Client: The target is a phage-related protein from Bacillota: MYKIKYYAKNNKSPVIEFIKKQSAKEKAKILREIELLEEFGLFLGMPHLKKLKGYDDLWELRIKHSSNIFRVFFLNYQDGIFVLLHIFKKKSNKTPQREIDIALNRLNSIK

The starting antibody Fv is: VH: QVQLQESGPGLVKPSQTLSLTCSFSGFSASDLDTALGWIRQPSGKGLEWLAYILFSGKTAYNPSLKSRLTISKDTSKNQVSLKITSVTAADTAVYFCARVRHNAFDYWGQGTLVTVSS VL: DIQMTQSTSSLSASVGDRVTITCRASQRIDDMLAWYQQKPGKAVKLLIYYVSNLQSGVPSRFSGSGSGTDYTLTISSLQQEDFATYFCQQEYNRLFTFGQGTKLEIK

Predicted structure:
Amino acid sequence: MYKIKYYAKNNKSPVIEFIKKQSAKEKAKILREIELLEEFGLFLGMPHLKKLKGYDDLWELRIKHSSNIFRVFFLNYQDGIFVLLHIFKKKSNKTPQREIDIALNRLNSIK
Amino acid sequence: QVQLQESGPGLVKPSQTLSLTCSFSGFSASDLDTALGWIRQPSGKGLEWLAYILFSGKTAYNPSLKSRLTISKDTSKNQVSLKITSVTAADTAVYFCARVRHNAFDYWGQGTLVTVSS
Amino acid sequence: DIQMTQSTSSLSASVGDRVTITCRASQRIDDMLAWYQQKPGKAVKLLIYYVSNLQSGVPSRFSGSGSGTDYTLTISSLQQEDFATYFCQQEYNRLFTFGQGTKLEIK
Repeated sequence: MYKIKYYAKNNKSPVIEFIKKQSAKEKAKILREIELLEEFGLFLGMPHLKKLKGYDDLWELRIKHSSNIFRVFFLNYQDGIFVLLHIFKKKSNKTPQREIDIALNRLNSIK
Repeated sequence: QVQLQESGPGLVKPSQTLSLTCSFSGFSASDLDTALGWIRQPSGKGLEWLAYILFSGKTAYNPSLKSRLTISKDTSKNQVSLKITSVTAADTAVYFCARVRHNAFDYWGQGTLVTVSS
Repeated sequence: DIQMTQSTSSLSASVGDRVTITCRASQRIDDMLAWYQQKPGKAVKLLIYYVSNLQSGVPSRFSGSGSGTDYTLTISSLQQEDFATYFCQQEYNRLFTFGQGTKLEIK
């Protein structure tokens, strides 16, 4: 069993706060996909996971519910521990650099 | 380089438990994107997936055989084992160990023949 | 339980031919499909994963395509060493099943 941890600052996790704001069905789907990451880790593979090219230990969890696409950036902190850094709703096929920068800033504050 | 080697009893009597071992090298037991699995092939027939195990200990089994299968690991020995209970002639096959990555079996052992006969 | 059907059990072809082998899933499998080559006395070899990704060391004459329930393996110009049995495989819901195999023989 892997462990999921949430990035937090001042006792607040931006990932948890984002999830709380979603509809009941969207929230259930997001939580289910995080549960799969906890059960299977990086074995999930494509298309569920993608390692971000050019970044060590930074990964993307891909979540699809109906027409909505969510992305979770997470850090492989050490073997078996994943830290969820950032979540956003994807508006287009391209991941905006702004979203990657948010995850990287949080990643760097941990290291 | 990835290497996988099966070992088994060769001959097993009906109703007994078949035990197989896979020794592996060339990749780490701590690889988080990797599992080891077992596939069998009866003579002149197709491939049948049996089970896999992640190095976390998470397992998966072919539903049609689940009640008879147990997969386990010994990471200190770089080994994965499979047991099949209550064997019959239908369990006669070549048994392969294979590595799982990218939703596929990317490296296979040469296989070991197991014959179930009285 | 997802069944993979290779409707053709045997194909005959000549060196240089273009060969297509088909595989059908009993339900949609989200492109979780791989192809394997098996020759007698040799280890089974992964050719293609996730429909169309060529495994390292596999010649470029092999290609894969398809979506939904229908998938194909294509050999663009058949070589002597390509005479073998070919299997498709799905991994939807982290459970694996194989097609029955298609044997490719010299005409």

Consultant: All structures and changes in binding discussed here are computed, not measured.

Client: The first round is H:A35G, in CDR-H1. H: and L: mark the binder's heavy and light chains, each numbered sequentially; target residues have no prefix.

Consultant: The starting design has no reliable pose, so the alanine's contacts are unknown. The edit comes out behind in the prediction and is dropped. The variant cannot be placed either, leaving no structural explanation.

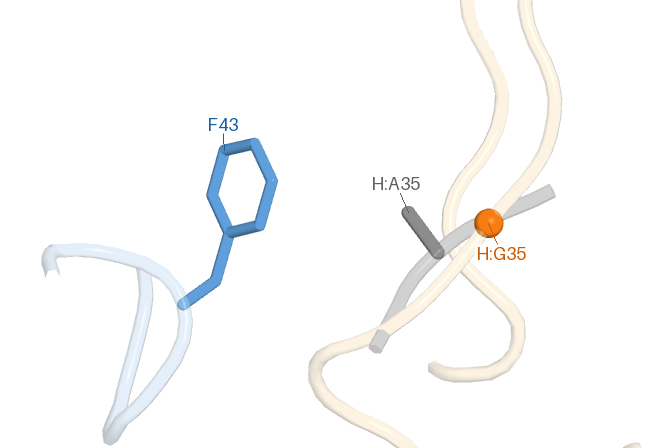
H:A35G near target F43, with the old side chain gray, the new one orange and target residues blue. In every panel, a dashed line is a polar contact in that particular model; the text counts only contacts that most of the models share.

Client: What about H:N103Y, in CDR-H3?

Consultant: The asparagine's partners are likewise unknown. The calculation disfavors tyrosine, and with the pose still unresolved, the cause is unclear. The starting design remains the parent, the best design so far.

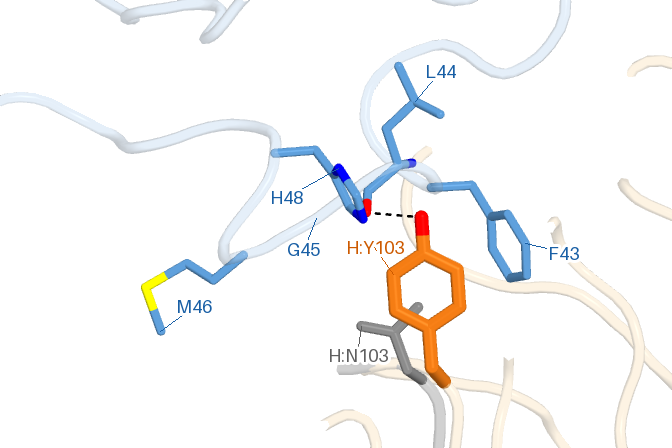
H:N103Y with target F43, L44, G45, M46 and H48.

Client: And L:R94Q, in CDR-L3?

Consultant: No contacts can be assigned to the arginine. This variant is predicted to bind more tightly and becomes the parent. A credible pose appears, with L:Q94 against target F40. A shorter, neutral side chain may suit that aromatic surface better than a long, charged one.

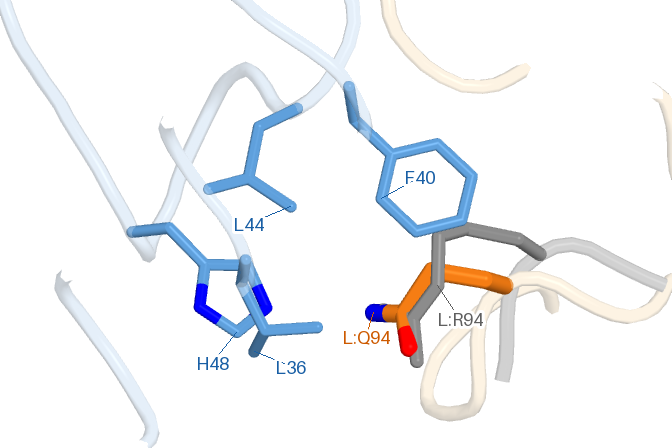
L:R94Q with target L36, F40, L44 and H48.

Client: Next is L:M32F, in CDR-L1.

Consultant: The methionine rests on target P47. Phenylalanine is strongly disfavored by the calculation, so the parent stays. The pose becomes uncertain; perhaps a rigid ring cannot replace a flexible chain in this particular arrangement.

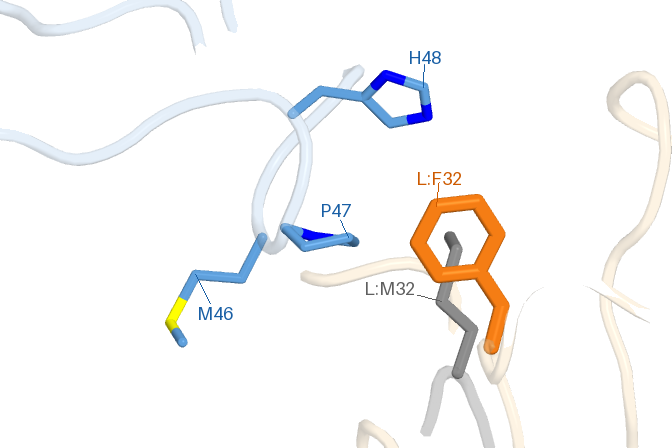
L:M32F with target M46, P47 and H48.

Client: What happens with H:L32Y + L:M32F?

Consultant: H:L32, in CDR-H1, touches target Y2 and L42, and its backbone hydrogen-bonds to that of F43. L:M32 still meets P47. The pair comes out far behind in the prediction and has no dependable pose. Since L:M32F does similar damage alone, this says little about the tyrosine.

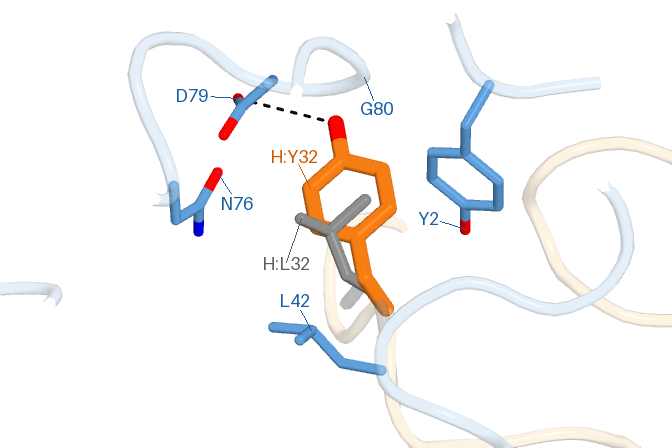
H:L32Y with target Y2, L42, N76, D79 and G80.

Client: How does H:K58R fare, in CDR-H2?

Consultant: The lysine lies against target F40. With arginine, the design is predicted to bind much more weakly and can no longer be placed with confidence. The charge is unchanged, so the broader guanidinium group may be what fits poorly.

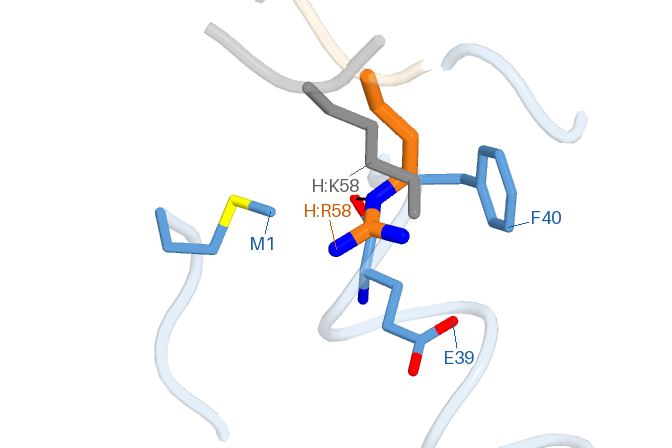
H:K58R with target M1, E39 and F40.

Client: Then comes H:L32Y + H:F55R + L:S52D.

Consultant: H:L32 contacts target Y2, L42 and the F43 backbone, while H:F55 in CDR-H2 and L:S52 in CDR-L2 have no consistent partner. The calculation favors the combination, which becomes the parent.

The pose shifts. H:Y32 lies against Y2, D79 and G80, with a backbone hydrogen bond to Y2. H:R55 only grazes M1, and L:D52 forms a salt bridge with K53. L:M32 and L:Y92 now meet M46, whose backbone hydrogen-bonds to L:E91. In exchange, H:D33 loses its packing on L42, and H:Y52 on F40 and F43. The charge pairing and the hold on M46 plausibly help, but no single edit can be credited.

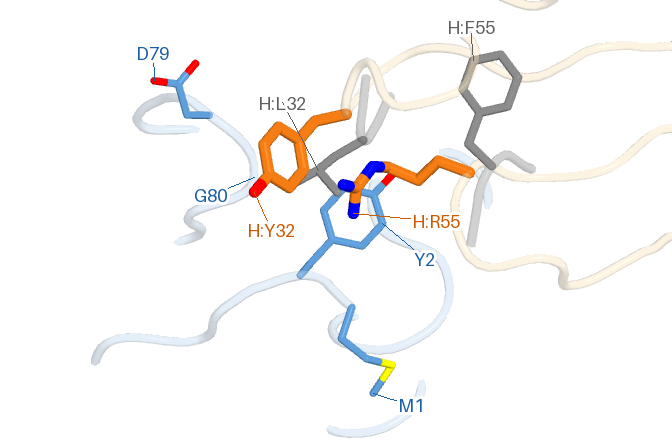
H:L32Y + H:F55R with target M1, Y2, D79 and G80, the old binder superimposed on the new pose.

Client: What of H:Y52K + H:N103Y + L:Y50W?

Consultant: H:Y52 in CDR-H2 brushes target F43, H:N103 hydrogen-bonds to the L42 backbone, and L:Y50 in CDR-L2 sits against K51 and W59. This set falls far behind the parent in the prediction. No trustworthy pose remains, and the edits' effects cannot be separated.

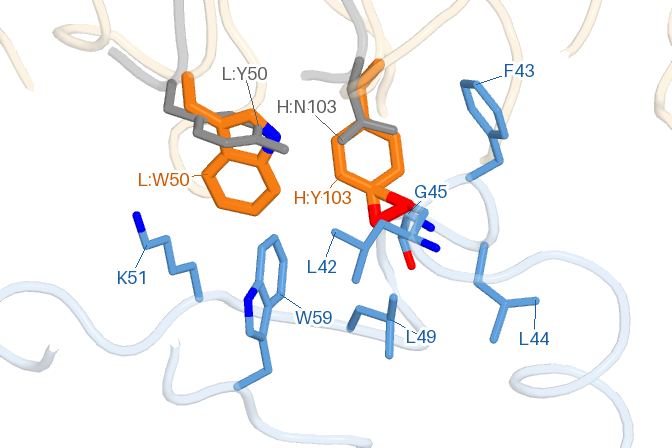
H:N103Y + L:Y50W with target L42, F43, K51 and W59.

Client: And H:T34I, in CDR-H1?

Consultant: The threonine scarcely reaches target F43. Much weaker binding is predicted, and the edit is dropped. Isoleucine also only skims F43, but the pose moves. H:D33 regains L42, H:Y52 regains F43 and L:M32 regains P47, while the L:D52 salt bridge and the contacts of L:E91 and L:Y92 with M46 disappear. Partly undoing the earlier shift may be the cost.

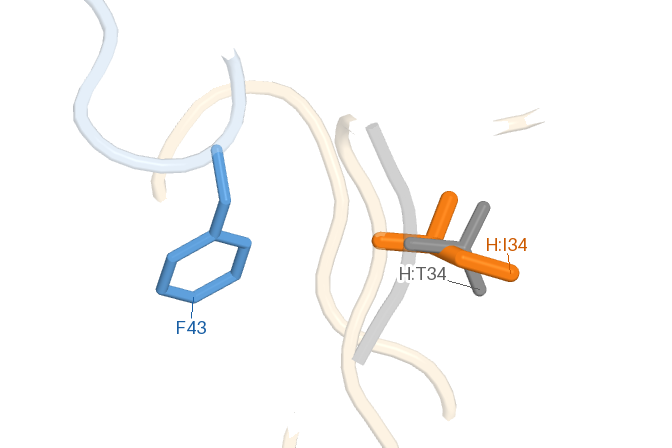
H:T34I with target F43, the old binder superimposed on the new pose.

Client: What does L:M32F do on the current parent?

Consultant: The methionine now sits against target M46 and W59. Here phenylalanine comes out ahead in the prediction and is kept. It retains those partners and adds G45 and L49, although H:Y32 loses its backbone hydrogen bond to Y2. The shifted pose probably offers the ring a hydrophobic site that was unavailable in the earlier rounds.

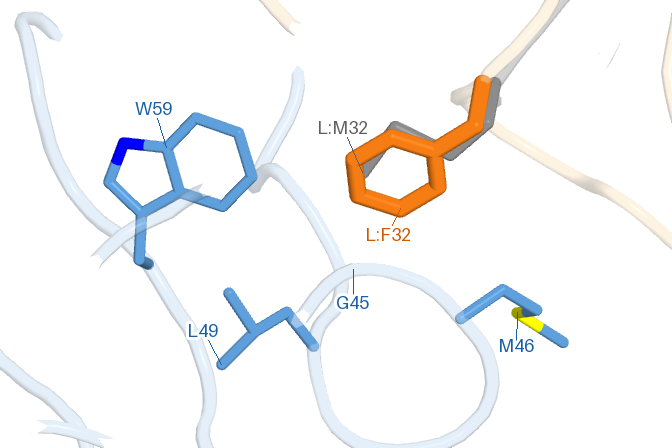
L:M32F with target G45, M46, L49 and W59.

Client: How about L:N93D, in CDR-L3?

Consultant: The asparagine's backbone hydrogen-bonds to that of target M46. The calculation strongly disfavors aspartate and yields no clear pose. A backbone bond alone doesn't explain that; since the two side chains are similar in shape, a negative charge near a hydrophobic surface may be responsible.

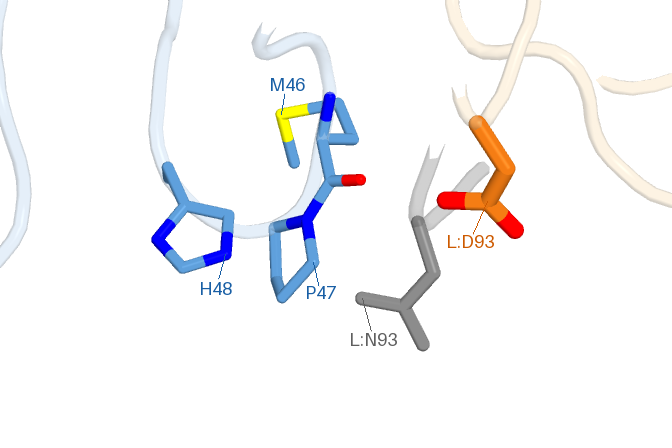
L:N93D with target M46, P47 and H48.

Client: Next is H:V100I, in CDR-H3.

Consultant: The valine leans on target F43. Tighter binding is predicted with isoleucine, which joins the parent. Its partner is still F43, so the extra carbon may simply fill the space beside the ring more fully.

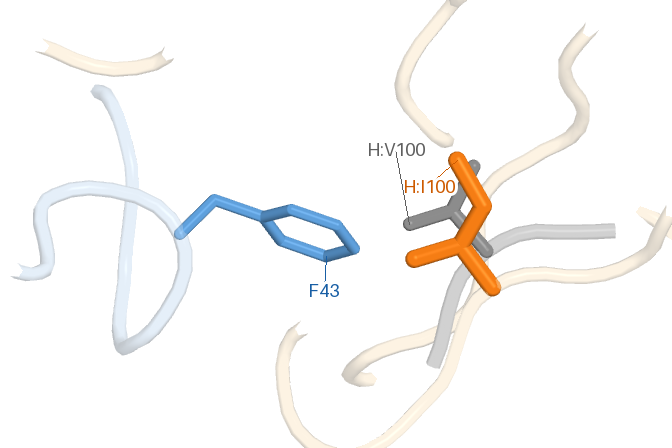
H:V100I with target F43.

Client: What happens with H:T34I + L:I29V?

Consultant: H:T34 has only marginal contact with target F43, as does L:I29, in CDR-L1, with M46. The pair is favored by the calculation and carried forward. Both new residues remain peripheral. H:Y32 recovers packing and a backbone hydrogen bond with Y2, while H:D33 loses its hydrogen bond to Y2, suggesting a small adjustment of CDR-H1. H:T34I was disfavored earlier, and either L:I29V or the changed parent could account for the reversal.

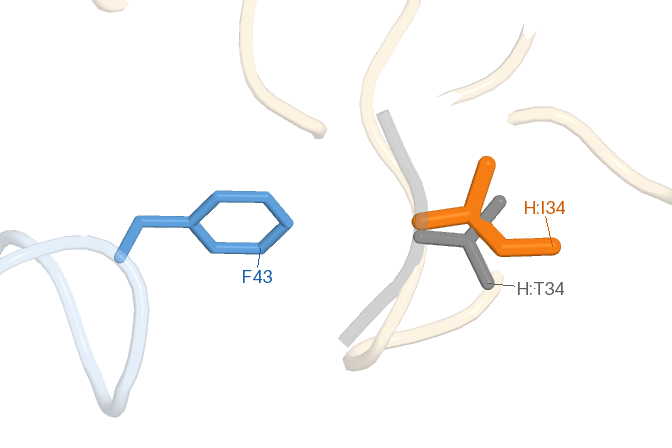
H:T34I with target F43.

Client: And H:N103L + L:R28V?

Consultant: H:N103 hydrogen-bonds to the target's L42 backbone, and L:R28, in CDR-L1, grazes M46. This variant is predicted to bind far more weakly. Leucine touches F43 but cannot supply the side-chain hydrogen bond. Valine still hardly meets M46, while nearby L:D30 loses both its M46 contact and its salt bridge with R62. Either edit could be responsible.

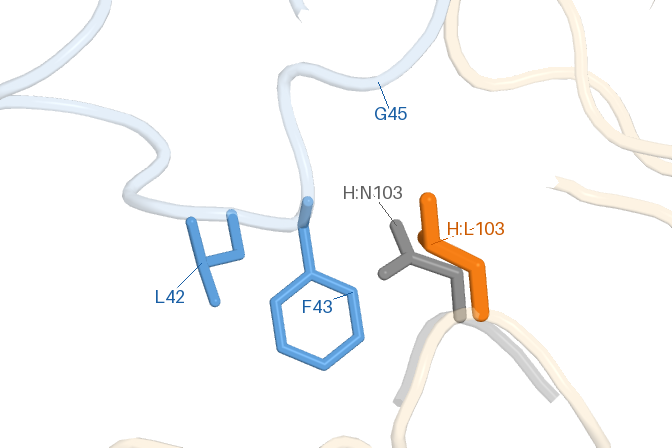
H:N103L with target L42, F43 and G45.

Client: What about H:N103I + L:D31Y?

Consultant: H:N103 has its bond to target L42. L:D31, in CDR-L1, pairs with the charge of K50, lies against K51 and hydrogen-bonds to the K51 backbone. The prediction puts this variant far behind, in a different pose. H:I103 meets F40 and F43, while L:Y31 hydrogen-bonds to K29 and E33 and touches E33, L36 and H48. These contacts apparently fail to replace the lost polar anchors, though neither edit is isolated.

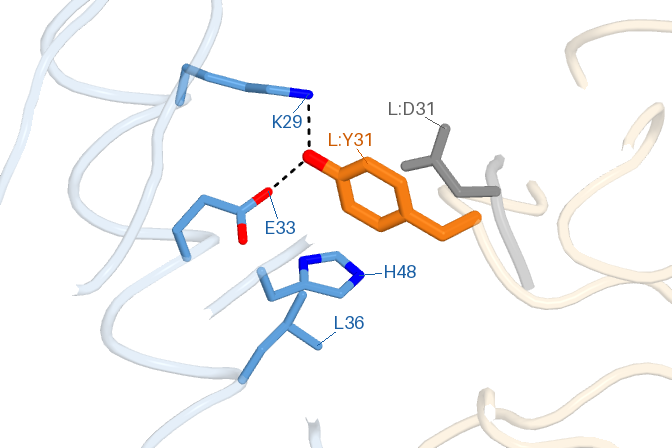
L:D31Y with target K29, E33, L36 and H48, the old binder superimposed on the new pose.

Client: How does H:N103Y + L:V29I + L:D52S fare?

Consultant: In the parent, H:N103 bonds to the target's L42 backbone, L:V29 brushes M46 and L:D52 pairs with K53. The calculation heavily disfavors the set, and the parent stands. There is no reliable pose to inspect, but removing side chains that supply a hydrogen bond and a salt bridge is a plausible cause.

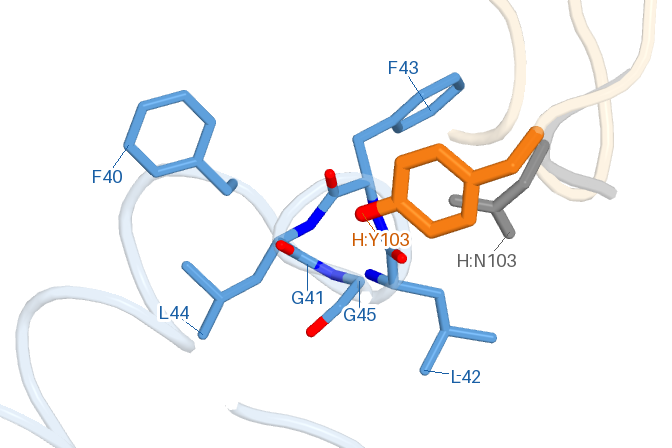
H:N103Y with target F40, L42, F43 and L44, the variant superimposed on the parent's pose.

Client: Which design is best overall?

Consultant: The one carrying H:L32Y + H:T34I + H:F55R + H:V100I + L:I29V + L:M32F + L:S52D + L:R94Q. It comes out far ahead of the start in the prediction, with a confidently modelled interface.

Its sequence is: VH: QVQLQESGPGLVKPSQTLSLTCSFSGFSASDYDIALGWIRQPSGKGLEWLAYILRSGKTAYNPSLKSRLTISKDTSKNQVSLKITSVTAADTAVYFCARIRHNAFDYWGQGTLVTVSS VL: DIQMTQSTSSLSASVGDRVTITCRASQRVDDFLAWYQQKPGKAVKLLIYYVDNLQSGVPSRFSGSGSGTDYTLTISSLQQEDFATYFCQQEYNQLFTFGQGTKLEIK

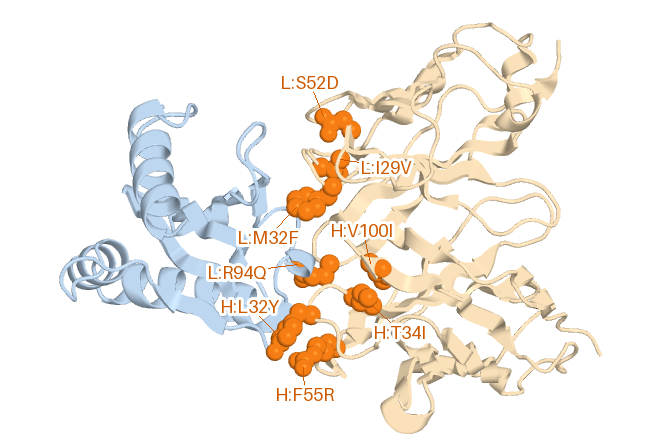
The final complex, with the target pale blue, the binder pale orange and side chains that differ from the start as orange spheres.

Client: So what does this target want from a binder?

Consultant: The predictions favor close hydrophobic packing around target F40, F43, M46 and W59. H:A35, H:L54 and H:I100 cover F43, while H:L54, H:K58 and L:Q94 meet F40. The rings of L:F32 and L:Y92 contact M46, L:F32 and L:Y50 reach W59, and H:Y32 extends the interface to Y2. Single edits support glutamine at L:94, isoleucine at H:100 and, in the shifted pose, phenylalanine at L:32.

They also favor polar partners for the target's backbone: H:N103 at L42, L:Q94 at L44, and L:E91 and L:N93 at M46. Around these lie complementary charges, with L:D30, L:D31 and L:D52 facing R62, K50 and K53 respectively, and H:K58 facing E39, though no round isolates those salt bridges.

The predictions argue against arginine at H:58, aspartate at L:93 and replacing H:N103 with a bulky or hydrophobic residue, although most of the H:103 evidence comes from combined edits. Sets that remove L:D31 or L:D52 also fall far behind. These preferences depend on context, so an edit disfavored on one parent can deserve another try once the pose or its neighbors change.